# Editing a minibinder against competence protein ComK

The surface that this binder covered on ComK, a competence protein from Bacillaceae, combined a short stretch of helix, the edge of a strand and nearby loops, with several lysines among them. The binder was an 84-residue helical miniprotein.

Target: MEQDVVENYIVNKDTLALVPYFKGEAKTLIYEKGKKPILAKKTPLKILDDACIAGGASLEGRNKAVRERTNIQKKRPVPVNLDHMIYAFPVMSYLATDNEWVFIHHLIGFEHAAPSKDKGKTVLTFSDQQKLTVRASKYSIKQQMQRTHTCIVEFNPKNDAS

Starting binder: MELKTVRRLLAAGRPLTEDEIQDVVDEIMDEVDWILYELGISWENVDMQELGLKILNEFKKSKKKGSYEKYKKRIRKTVERKFN

ComK's helix presented K138, Y139 and K142, with S137 just before it. The strand supplied H112, and loops added K74, P115 and K119. The binder met them mainly with its second helix and the loop after it.

Every structure and outcome here came from computational prediction, and none was tested experimentally. Each design was made from the best so far, the incumbent, and compared with it. Edited residues always belong to the binder.

## 1. D30E/Y37I

On the second helix, D30 hydrogen-bonded to ComK's S137, and Y37 rested against its H112. After D30E/Y37I, predicted affinity was far lower, and the starting binder stayed. No reliable binding arrangement emerged. A longer acid may have overshot the serine, or isoleucine may have been a poor substitute for a flat ring against histidine.

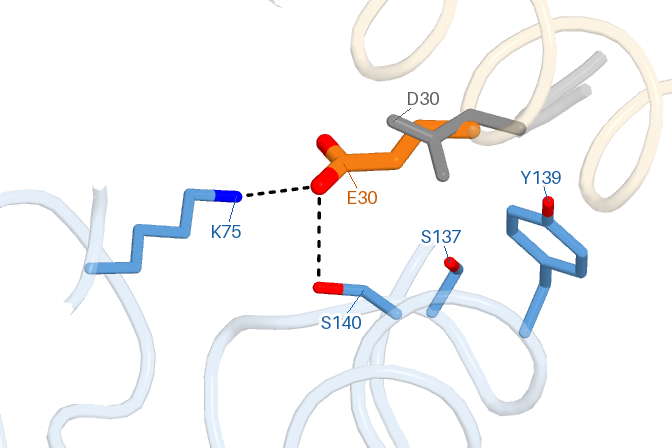
D30E near ComK's S137, Y139 and S140, with the old side chain gray, the new one orange and target residues blue. Only one of the repeated predictions is pictured each time, with dashes for its possible hydrogen bonds; the text counts only contacts that most of the models share.

## 2. D30V/W34Q

D30 held the hydrogen bond to target S137, while W34, a turn along, lay against target H112, P115 and K119. With D30V/W34Q, the binder was expected to bind much less tightly, so both edits were dropped. Its position on ComK was uncertain. Valine's side chain cannot hydrogen-bond and glutamine lacks tryptophan's broad face, so either could have been responsible.

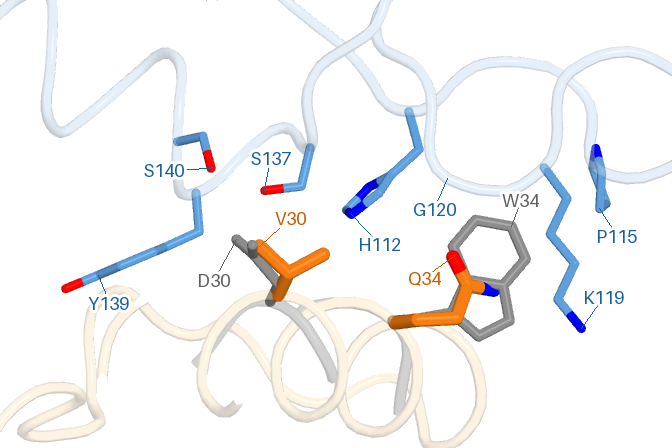
W34Q and D30V with target H112, P115, K119 and S137.

## 3. M29K/W43F

M29 touched ComK's Y139 from the second helix. In the following loop, W43 met target F110, K138, Y139 and K142. The M29K/W43F variant had higher predicted affinity and became the incumbent.

K29 stayed against Y139 and added a hydrogen bond to it, while F43 kept all of tryptophan's partners except F110. The smaller ring may have sat more comfortably along the target helix, though neither edit was tested alone.

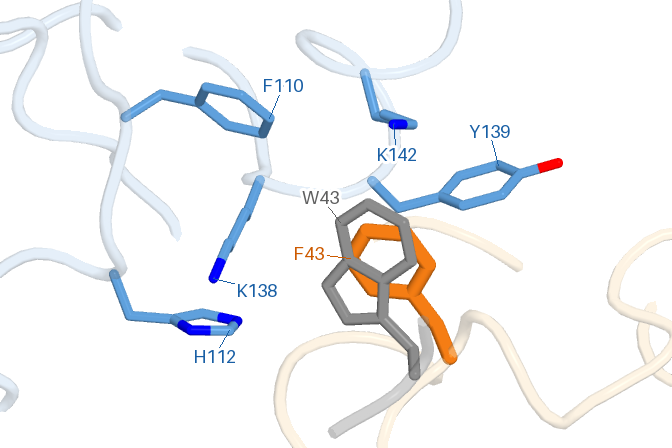
W43F among target F110, H112, K138, Y139 and K142.

## 4. D33N

D33, on the second helix, hydrogen-bonded to ComK's H112 and to the backbone of its K138 and Y139. Against the target, D33N was predicted to perform far worse than the incumbent and was discarded.

The complex could not be modelled with confidence. Backbone NH groups at the start of a helix welcome a negative carboxylate. Asparagine keeps the size but loses the charge and swaps one acceptor for a donor, which probably disrupted this network.

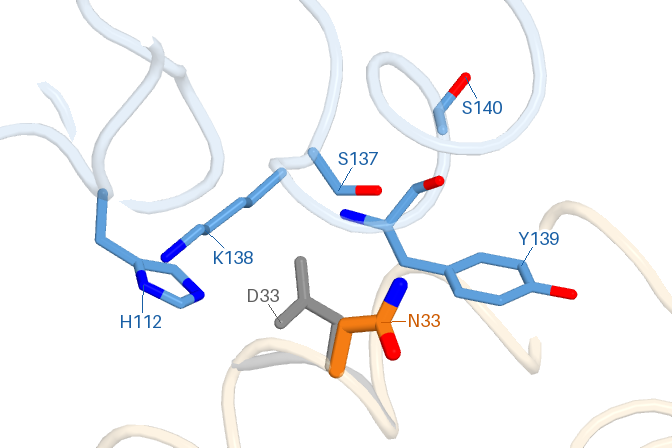
D33N laid onto the earlier design's pose, beside target H112, K138 and Y139.

## 5. F43W/M48A

F43 lay against target K138, Y139 and K142, and M48 reached the same tyrosine from the third helix. F43W/M48A greatly weakened predicted binding, leaving the incumbent in place. No dependable placement was found. Since the starting binder had accommodated W43, suspicion fell on alanine leaving Y139 less covered, although the edits were not separated.

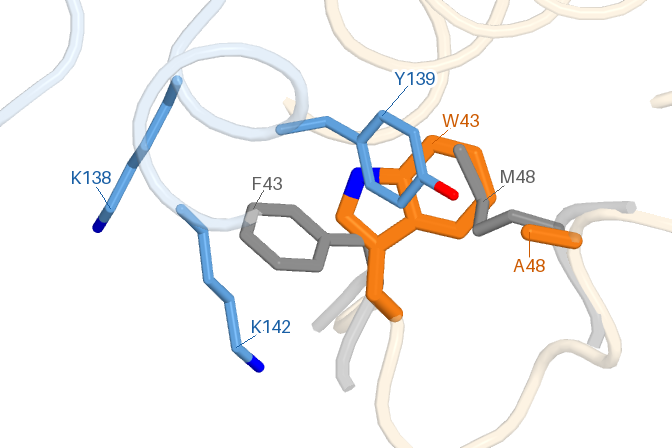
F43W and M48A with target K138, Y139 and K142.

## 6. Q22E

Q22, early in the second helix, only grazed ComK's K74. After Q22E, predicted affinity was higher, and this design became the incumbent.

E22 settled against K74, while D33 lost some close contact with target H112 but kept the hydrogen bond. A second acid beside the binder's D23 plausibly suited the positive lysine, although E22 formed no salt bridge itself.

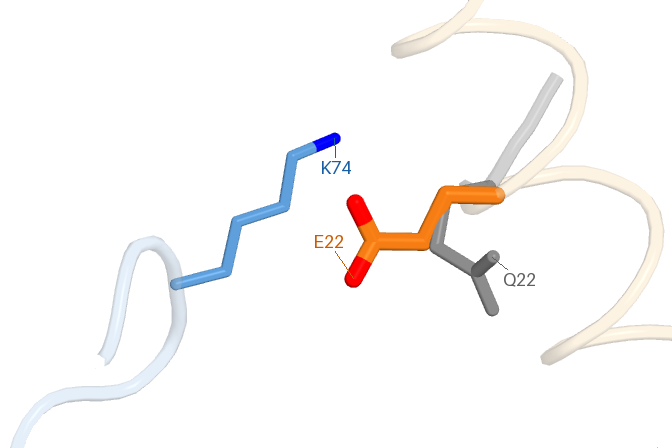
Q22E next to target K74.

## 7. E22T/E44L

E22 leaned on target K74, and the loop residue E44 formed a salt bridge with target K142. With E22T/E44L, the binder was expected to bind far less tightly, and the incumbent stayed. The model gave no trustworthy arrangement. Removing two acids that faced lysines was a likely cause, with each one's share unknown.

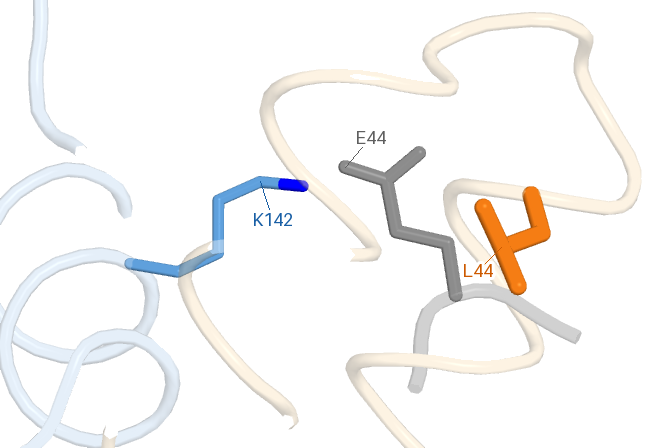
E44L laid onto the earlier design's pose, near target K142.

## 8. D23Y/E38Y

These second-helix acids both formed salt bridges, D23 with ComK's K74 and E38 with its K119. The D23Y/E38Y variant had lower predicted affinity and was set aside.

Y23 lay against K74, and Y38 merely brushed target P115. The binder's D26 picked up a salt bridge to K74, which may have partly offset the two lost charge pairs.

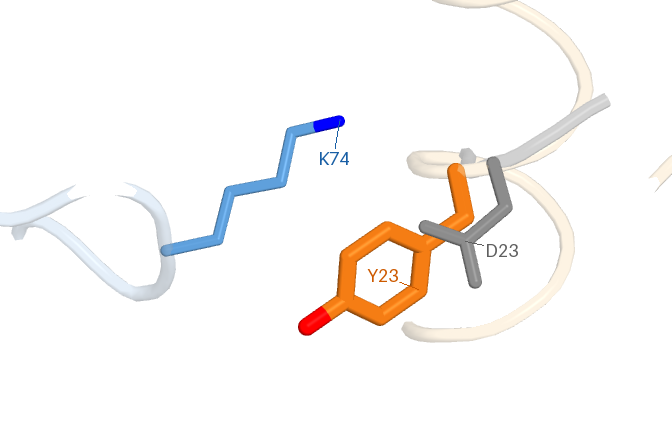
D23Y beside target K74.

## 9. K29Q/K63R

K29 rested on target Y139, whereas K63, in a loop, had no lasting contact with ComK. Against the target, K29Q/K63R was predicted to perform on par with the incumbent, which was kept.

Q29 still touched Y139, and R63 stayed clear of the interface. Lysine's charge therefore seemed dispensable at position 29, where methionine, lysine and glutamine all reached the ring.

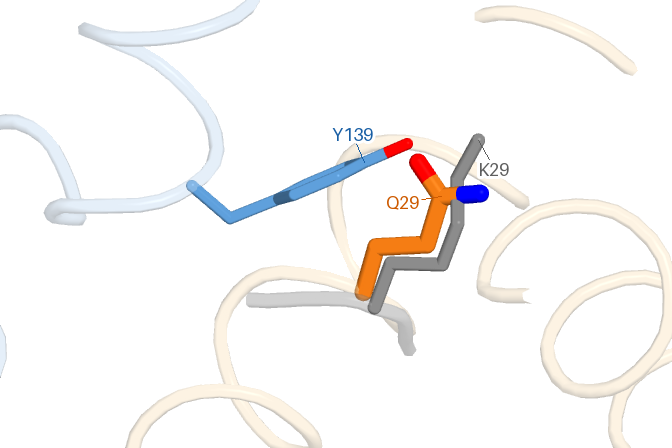
K29Q against target Y139.

## 10. K63R/K72E

K63 had no stable target partner, while K72, on the fourth helix, sat near the like charge of ComK's K119. K63R/K72E strengthened predicted binding, and both edits passed into the new incumbent.

Neither new residue made a persistent target contact, and the binder's R76 now lay near K119. Relief of lysine-lysine repulsion was a plausible reason. K63R had accompanied no gain in design 9, which pointed toward K72E without isolating it.

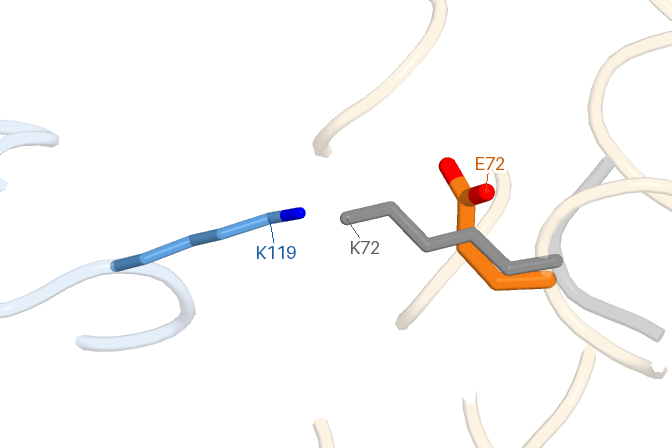
K72E and target K119.

## 11. M48F

M48, on the third helix, lay against ComK's Y139. After M48F, predicted affinity was much lower, and methionine was retained.

F48 still touched Y139, but the binder's F43 lost target Y139 and K142 and met target H112 instead. The salt bridge from E44 to K142 also vanished. The rigid ring apparently displaced the neighboring loop where flexible methionine had fitted.

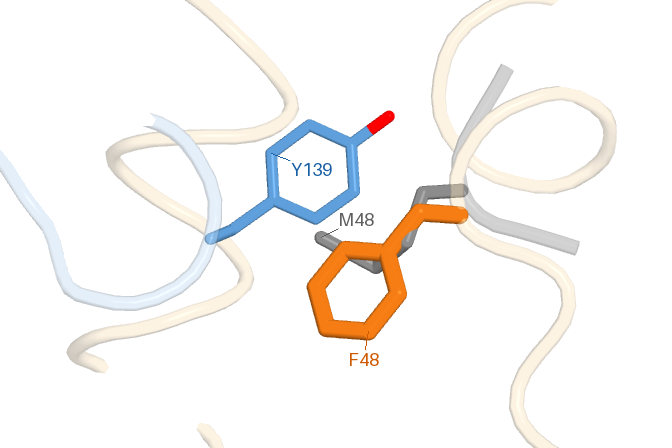
M48F beside target Y139.

## 12. D30S/D33S

D30 hydrogen-bonded to target S137, and D33 to target H112 and the backbone of K138 and Y139. With D30S/D33S, the binder was expected to bind far less tightly, so both aspartates stayed. The variant could not be placed reliably. Serine can hydrogen-bond, but probably lacked the reach and charge needed at one or both sites.

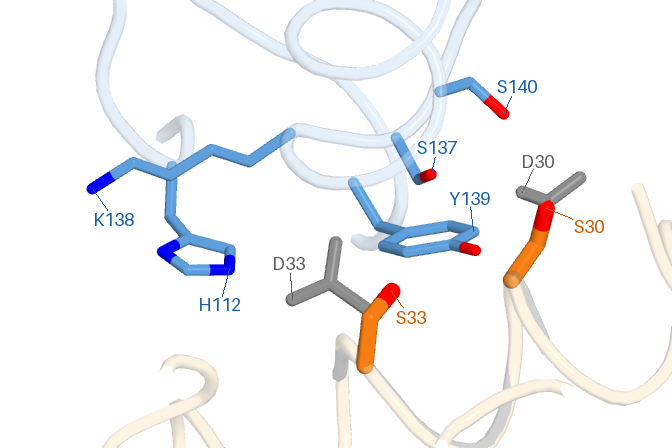
D33S and D30S laid onto the earlier design's pose, with target H112, S137, K138 and Y139.

## 13. D23E/D30R

D23 formed a salt bridge with ComK's K74, and D30 a hydrogen bond with its S137. The D23E/D30R variant had far lower predicted affinity and was dropped.

E23 lost regular contact with the target despite keeping its charge. R30 touched S137 without the hydrogen bond. Both sites may have depended on aspartate's short reach, and arginine also brought positive charge to a lysine-rich surface.

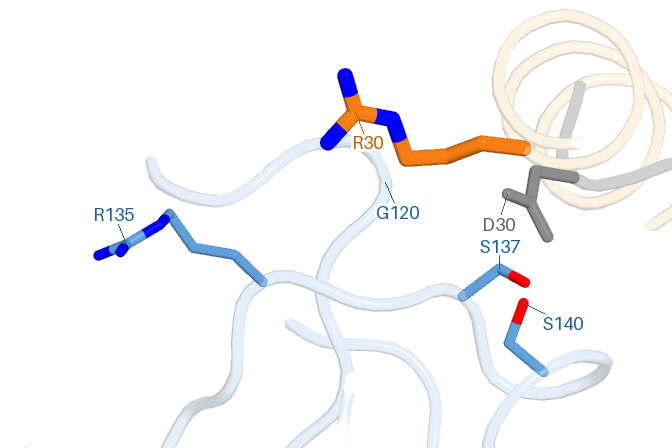
D30R among target G120, R135, S137 and S140.

## 14. W34Q/E44K

W34 covered target H112, P115, K119 and G120, while E44 paired with target K142. Against ComK, W34Q/E44K was predicted to perform much worse than the incumbent and was not kept. No convincing complex emerged. Glutamine offered less surface to the target loop, and K44 would be expected to repel K142; either might have sufficed.

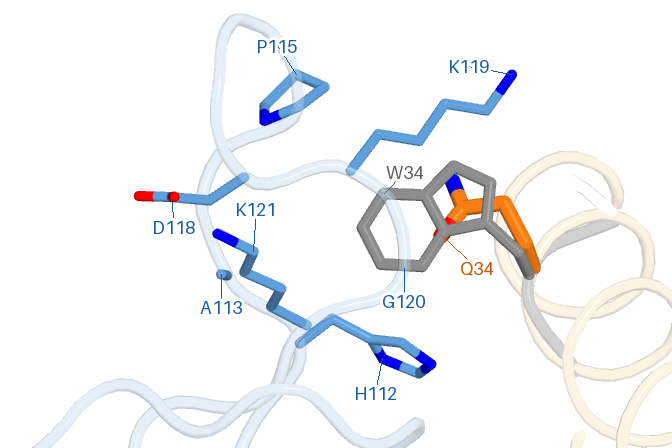
W34Q with target H112, P115, K119 and G120.

## 15. E38Q/F43Y

E38 by now made only glancing contact with target K119, and F43 lay against target K138, Y139 and K142. E38Q/F43Y sharply weakened predicted binding, so the incumbent stood.

Q38 had no consistent partner. Y43 kept phenylalanine's contacts, but the salt bridge from E44 to K142 disappeared. The added hydroxyl may have nudged the loop, or the lost charge may have mattered; the contacts did not fully explain so large a drop.

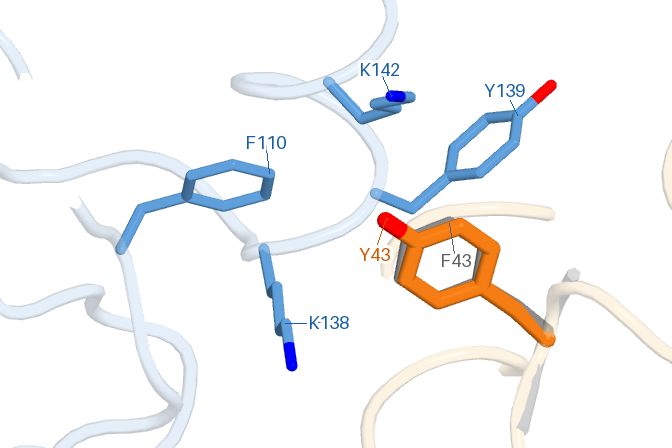
F43Y among target F110, K138, Y139 and K142.

## The resulting binder

The overall best was design 10, carrying Q22E/M29K/W43F/K63R/K72E. It had a confidently modelled interface and was predicted to bind far better than the starting binder.

Final binder: MELKTVRRLLAAGRPLTEDEIEDVVDEIKDEVDWILYELGISFENVDMQELGLKILNEFKKSRKKGSYEKYEKRIRKTVERKFN

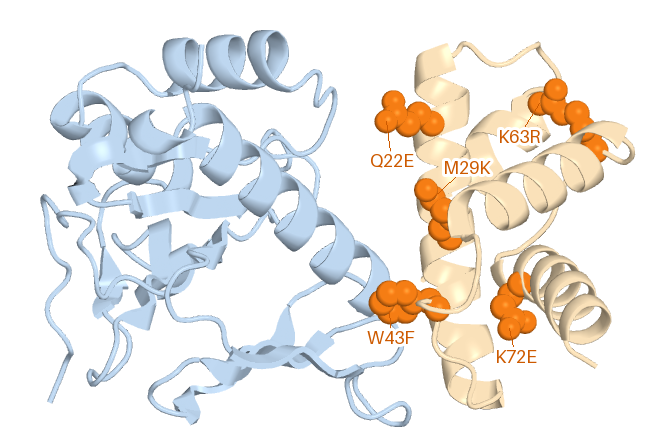
The whole final complex, with ComK pale blue, the binder pale orange and side chains that differ from the start as orange spheres.

## What ComK wants from a binder

The predictions favored two aspartates at the center: D33 for target H112 and the backbone of K138 and Y139, and D30 for target S137. Even asparagine was a poor substitute at 33. Every replacement at 30 came with a large predicted loss, though always alongside another edit.

Around them, the favored designs kept aromatic W34 and Y37 against ComK's H112, with W34 extending over its P115 loop. Target Y139 was best served by phenylalanine at 43, flexible methionine at 48 and a long side chain at 29, where lysine and glutamine appeared comparable.

At the edges, the predictions favored acids facing ComK's lysines: E22 and D23 at K74, E44 at K142, and probably glutamate in place of lysine at 72, near K119. They argued against stripping those acids, adding positive charge opposite the lysines, or crowding the loop around F43 with a rigid ring at 48.